Side-chain changes in a minibinder directed at a DinB-like protein

The target is a DinB-like domain-containing protein from Propionibacteriaceae.

Target sequence: MSDATVILHDLVGRIRDEAASVCDGLAEEHARYQVNPGTNTICWLLWHTAREIDSQIHQALGGPQLWDEWADRLGLSLPPARLGSGATGYGQNPDDVIYVVAPVDDLLEYLTETCDETDALIDGLGVDDLGRIIDAAWNPPVTLSVRLVSILADALQHIGQAALVRGVAERATAE

Starting binder sequence: MTYLEKMLENPDKAERVLDALYQYGYDYGGDTGDDAYKAAEILAKLIDGEEVSDEDREFLDDQMHRNRHHLI

The two are predicted to dock like this:
């Protein structure tokens, strides 16, 4: 396993473990809490994180999205995507955030399975794969390694936001 | 061909950048967020095939360059 692959697995593990920590003992009403009207809820952040990893990892590395099965299991009523494939939360009207509601354990399971699939796909990568240019539109061009870092860094940021929202929600309701 | 023009040739790539600009604008607020929102509005017009002023195009290009790490 290359040094780069070890780093990528560590980052995926941090996403998985932090999501589990955010969800541990989390009340369902807190998972729907908004710091202000229109702000992202923990439900939305968990769903969005799983969707963005699932969509982008499979776009970059191939294979079917887990969403093909999970869409039915979660039963969310989602707006259609503007362009490209199904909804991921990007560009969503802030007023629609509150409609992304599912049991926390189901959302965490989807995210965890997405992390496990990401680990499995990373295991199939060699050093030559990571240096391959996958998006020449940018300057400098985006390599697979840079795209993977971008996907995982964005995911970890969203989980950090979820942790903050939980702390705010619990303080607001502990009075 | 500019990198903006290359992105507009691929709808999925353009939409990905648009979505990232909107999210960045929403998350950061203040002047930083307002600039990202303005850039997103300009990109949305271009995706829809509308013309934008040279000034708006330059603003979008600057915002994409400045915020590359959030958009790739």
């Amino acid at each position: 396993m290359s040094d780069a692959t070890v780093i990528l697995h560590d980052l995926v593990g941090r996403i998985r473990d932090e999501a589990a920590s955010v969800c541990d003992g989390l009340a369902e009403e807190h998972a729907r809490y908004q710091v202000n009207p229109g702000t992202n809820t923990i439900c939305w952040l968990l769903w969005h994180t799983a969707r963005e990893i699932d969509s982008q990892i499979h776009q970059a590395l191939g294979g079917p999205q887990l969403w093909d099965e999970w869409a039915d299991r979660l039963g969310l009523s989602l707006p259609p995507a503007r362009l490209g494939s199904g909804a991921t939360g990007y560009g969503q009207n802030p007023d629609d955030v509150i409609y992304v509601v599912a049991p926390v354990d189901d959302l965490l399971e989807y995210l965890t399975e997405t992390c496990d699939e990401t680990d499995a796909l990373i295991d199939g990568l060699g050093v030559d794969d990571l240096g391959r240019i996958i998006d020449a539109a940018w300057n400098p061009p985006v390599t697979l390694s840079v795209r993977l870092v971008s996907i995982l860094a964005d995911a970890l940021q969203h989980i950090g936001q979820a942790a903050l929202v939980r702390g705010v929600a619990e303080r607001a309701t502990a009075e | 061909m500019t990198y903006l023009e290359k992105m507009l040739e691929n709808p999925d790539k353009a939409e990905r950048v648009l979505d990232a600009l909107y999210q960045y604008g929403y998350d950061y607020g203040g002047d930083t967020g307002d600039d990202a929102y303005k850039a997103a509005e300009i990109l949305a017009k271009l995706i829809d095939g509308e013309e934008v002023s040279d000034e708006d195009r330059e603003f979008l290009d600057d915002q994409m360059h400045r915020n590359r790490h959030h958009l790739i």

All structures and binding changes described here are computational predictions, not measurements.

In terms of predicted binding, the binder variant R16Q+I72Q is a large step backward from the starting design, which remains the parent sequence. In the parent, R16 in helix 2 hydrogen-bonds to target Q56 and lies against target R147, while the terminal I72 nestles among target W138, V142 and V146. The variant cannot be placed reliably on the target. Polar glutamine plausibly suits that hydrophobic patch poorly, but the effects of the two changes cannot be separated.

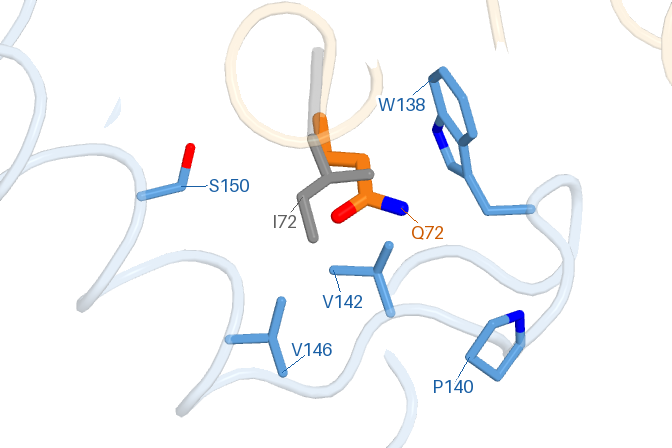
I72Q beside target W138, V142 and V146, with the old side chain in gray, the new one in orange and target residues in blue. Here and below, any dashes link polar atoms that lie close in one sampled model; some don't hold up in repeat predictions, and the text doesn't count them.

Here R16L is examined alone. Predicted binding is diminished by it, and the binder's position becomes uncertain. Leucine cannot reproduce arginine's hydrogen bond to target Q56, and a purely aliphatic group may be ill-suited to these polar surroundings.

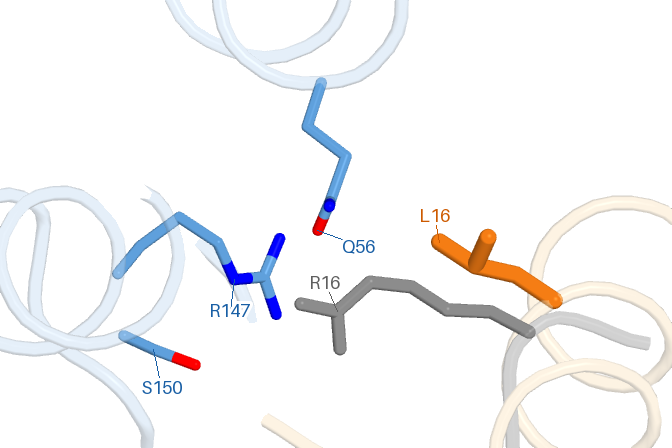
R16L with target Q56, R147 and S150.

For K13H+R16P+Y22Q+D27H, the computed verdict is a large loss, with no dependable bound arrangement. The changes remove the K13 salt bridge to target D135 and replace the side chains that hydrogen-bond to target Q56 and Q161, whereas Y22 only grazes target R82 to begin with. Proline may also distort helix 2, although no single cause is isolated.

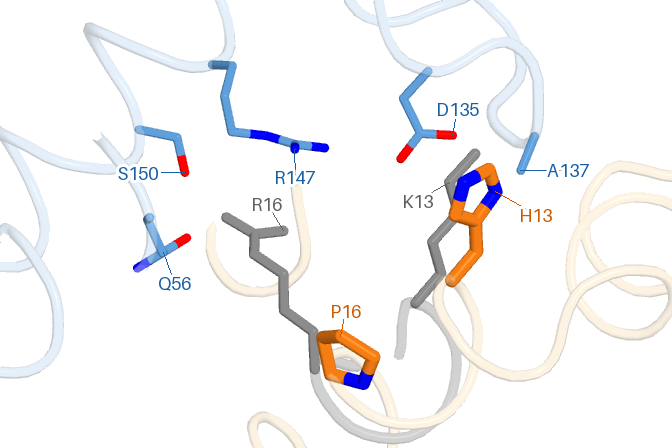
R16P and K13H with target Q56, D135 and R147.

In modelled binding, Q23T is neither a gain nor a loss relative to the parent sequence. Q23 only brushes target W44 and H158, while threonine meets target Y90 and hydrogen-bonds to the backbone of target G91. Elsewhere, binder R16 and Y26 lose their bonds to target Q56 and G38, respectively, which may offset the new contacts. The change is not kept.

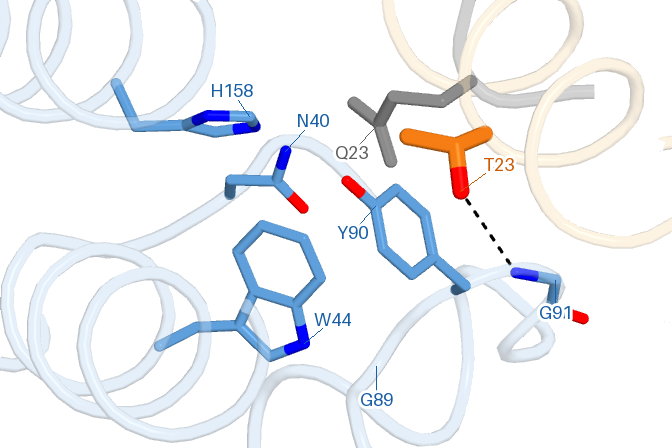
Q23T among target W44, Y90, G91 and H158.

The next variant carries R68L. Predicted binding is greatly diminished by it. R68, in helix 4, rests against W138 and P140 of a target loop and hydrogen-bonds to that proline's backbone. Leucine is shorter and has no side-chain donor, which may explain why no credible complex emerges.

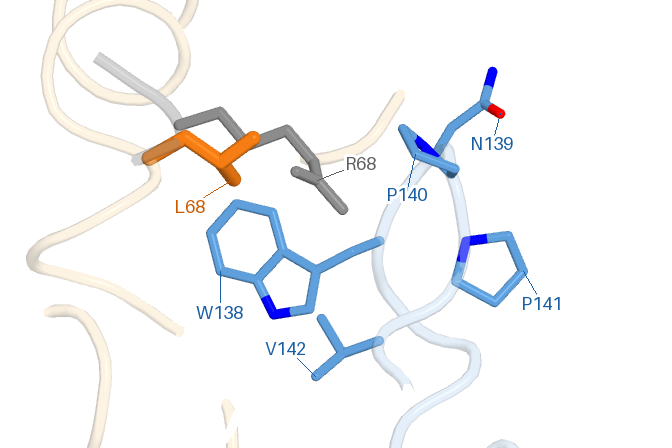
R68L beside the target loop from W138 to V142.

On R68H, the predicted verdict is a loss. Histidine stays against target W138 but gives up both the packing and the backbone bond at target P140, suggesting that reaching the proline matters.

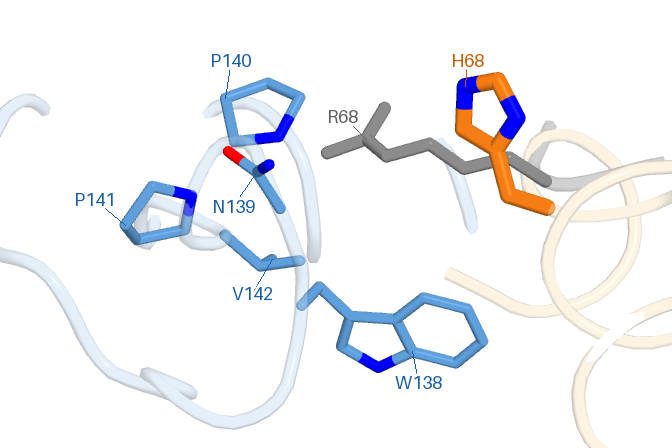
R68H with target W138, N139 and P140.

As far as computed binding goes, D27V is a step backward from the parent sequence. The aspartate hydrogen-bonds to target Q161, which the nonpolar valine scarcely reaches. Other helix 2 contacts also lapse, including the bond from Y26 to target G38, so D27 may help seat the whole helix.

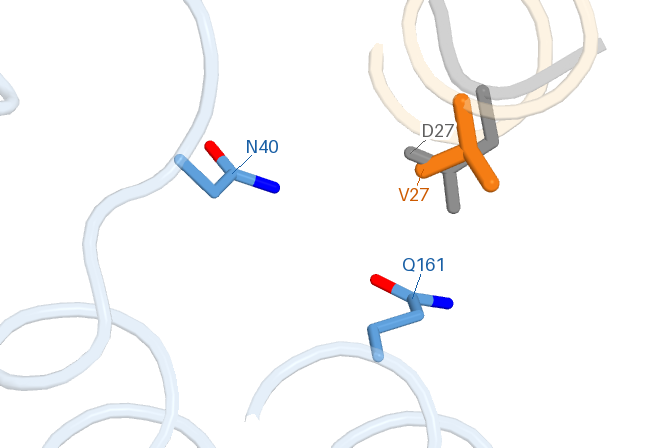
D27V with target N40 and Q161.

Here Y3Q+D19R+R68K+L71F is examined. Expected binding falls sharply, and the binder has no well-defined placement. In the parent, Y3 skims target A137, D19 lies against target Y90, and both R68 and L71 contact target W138. The charge reversal at position 19 or a poorer fit around the tryptophan could be responsible.

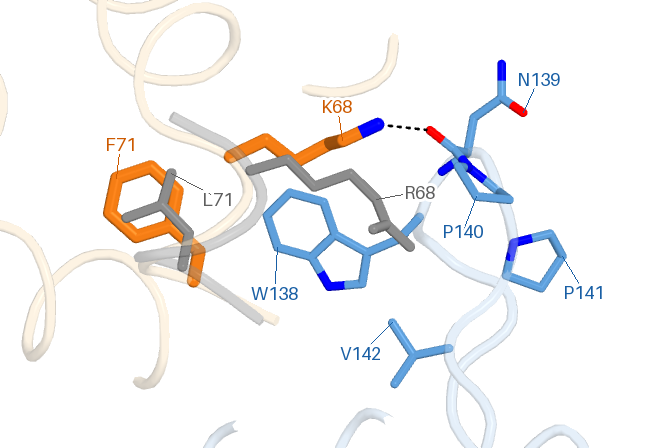
R68K and L71F near target W138, P140 and V142.

For E15R+D19E+R68L+L71M, the modelled verdict is a large loss. The parent's contacts from these positions to target L83, Y90, W138 and P140 cannot be followed, because the variant's complex is too uncertain. R68L is very damaging alone, so little can be inferred about its companions.

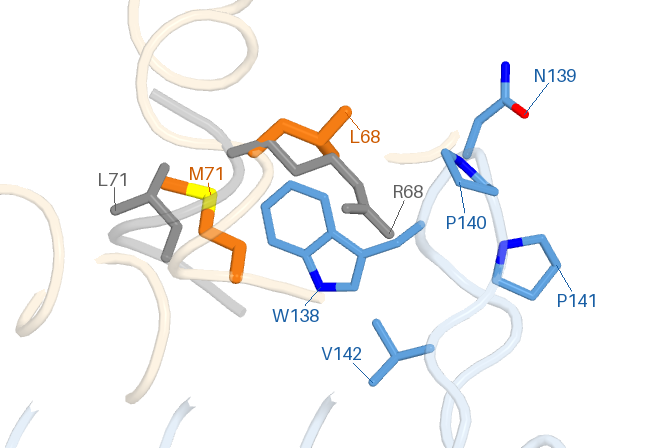
R68L and L71M near target W138 and P140, with the variant superimposed on the parent's pose.

In terms of predicted binding, Y26H is an improvement over the parent sequence. Tyrosine hydrogen-bonds to the backbone of target G38 and T39 and leans on target T39 and P94. Histidine keeps the proline contact, adds target W44 and bonds to target N40, while binder D27 gains bonds to target N40 and H158. The smaller ring may let this part of helix 2 settle closer to its polar partners. Y26H is carried forward.

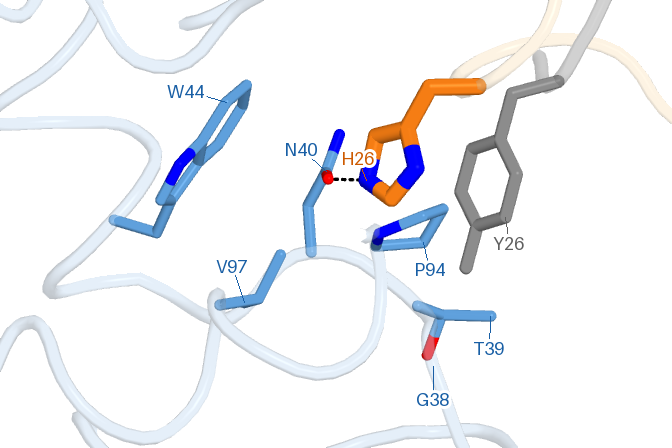
Y26H among target G38, T39, N40, W44 and P94.

With K6R, predicted binding is essentially unaffected. Both side chains reach from helix 1 to target A137, and arginine adds a hydrogen bond to its backbone. The extra bond brings no evident benefit, and K6 stays.

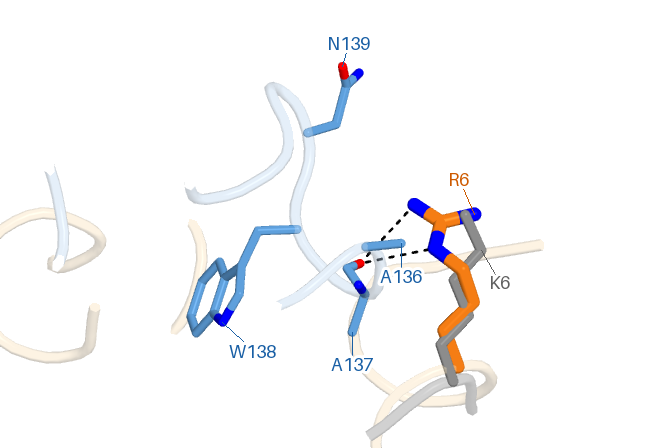
K6R beside target A136, A137, W138 and N139.

On Y3M+Q23E, the computed verdict is a gain. Methionine fits against target W138, which tyrosine only skirts, and binder M64 now joins it there. In the current parent, Q23 contacts target Y90 and hydrogen-bonds to target D154 and H158. Glutamate retains the tyrosine contact and the histidine bond, but trades the aspartate bond for a nearby like charge. Better enclosure of the tryptophan may outweigh that repulsion, or the carboxylate may suit the histidine; neither change is tested alone. Both enter the parent sequence.

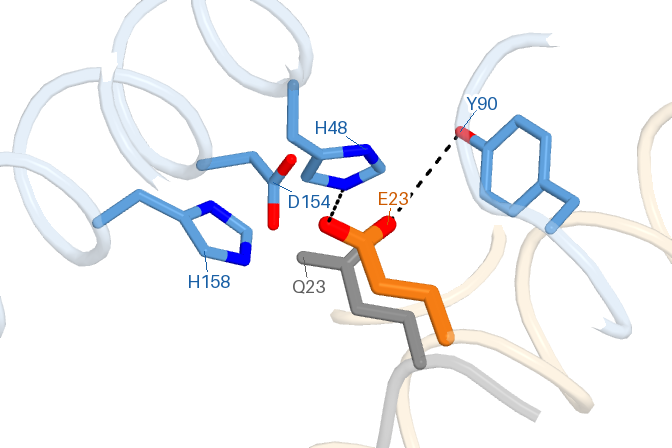
Q23E with target H48, Y90, D154 and H158.

In expected binding, E9A+Q63E is neither ahead of nor behind the parent sequence. Neither position touches the target consistently, before or after, which fits the result. The parent is retained.

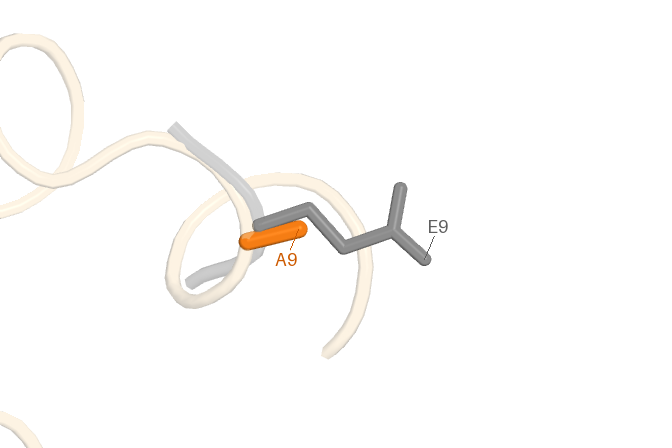
E9A, with no target residue near enough to be drawn.

Here M3L+M7L+E15R+E23D is examined. Modelled binding is about unchanged, and the variant is set aside. L3 covers target A137 and W138, position 7 shifts from that tryptophan to the alanine, and binder M64 loses the tryptophan too. D23 adds a hydrogen bond to target H48 while remaining near target D154, and position 15 has no stable partner in either form. The gains and losses may simply cancel.

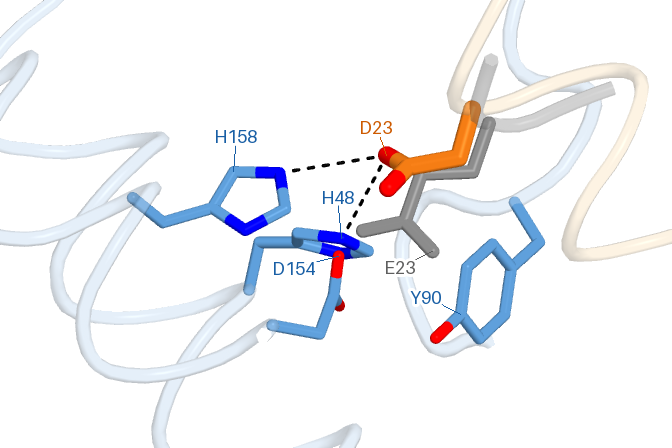
E23D with target H48, Y90, D154 and H158.

For R68Y, the predicted verdict is a large loss. Arginine's packing with target W138 and P140 and its backbone bond give way to a complex too uncertain to interpret. The rigid ring may fit poorly in this parent, but the contacts cannot establish why.

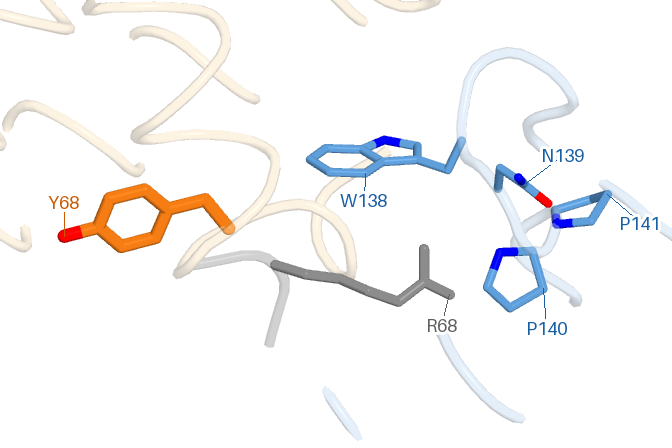
R68Y near target W138 and P140, with the variant overlaid on the parent's pose.

In terms of predicted binding, M7I+R16H+D19G+R68Y is an improvement over the parent sequence, and all four changes are kept. Y68 lies along target W138, N139 and P140 and preserves the bond to the proline's backbone, while I7 maintains contact with the tryptophan. H16 leaves target Q56 and the like-charged neighborhood of arginine at target R147 for target Y90, from which G19 largely withdraws. Binder M3 gains target N139 and binder E15 gains target R82 and L83, although binder I72 loses target V146. Since R68Y alone is strongly unfavorable, its effect depends on the accompanying changes. Smaller residues at positions 16 and 19 may let the binder shift enough to accommodate the ring.

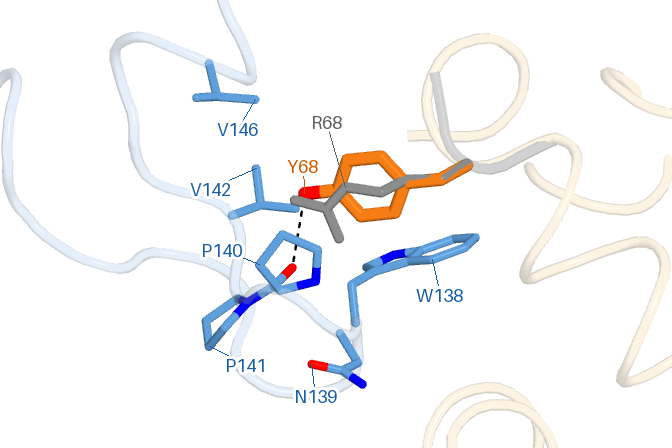
R68Y, within the four-change variant, beside target W138, N139, P140 and V146.

This last variant is the best overall, with far better predicted binding than the starting design and a confidently modelled interface. It carries Y3M+M7I+R16H+D19G+Q23E+Y26H+R68Y.

Final binder sequence: MTMLEKILENPDKAEHVLGALYEYGHDYGGDTGDDAYKAAEILAKLIDGEEVSDEDREFLDDQMHRNYHHLI

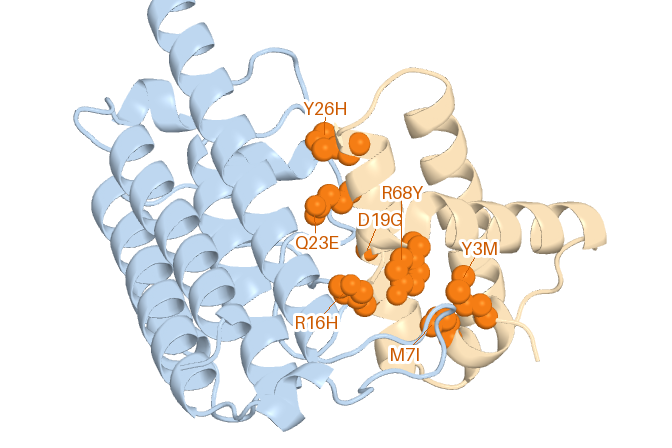
The final complex, with the target in pale blue, the binder in pale orange and side chains that differ from the start as orange spheres.

The predictions favor a binder that surrounds target W138 with hydrophobic side chains, here M3, I7, V17, M64, L71 and I72. At binder position 68 they favor a residue that both packs along this loop and hydrogen-bonds to the backbone of target P140: arginine or, in a suitable background, tyrosine. Along helix 2 they favor polar partners, with E23 bonding to target H48 and H158, H26 to target G38 and N40, and D27 to target N40 and Q161. Binder H16, accompanied by glycine at position 19, rests on target Y90. Complementary charges complete the interface, pairing K13 with target D135 and both E15 and D48 with target R82.

In the backgrounds tested, the predictions disfavor leucine or histidine at binder position 68, leucine at 16 and valine at 27. Proline within helix 2 and glutamine at 72 are also suspect, although each appears only in combination. Changes away from the interface offer little, and a side chain disfavored alone may still belong in a better design when other positions change with it.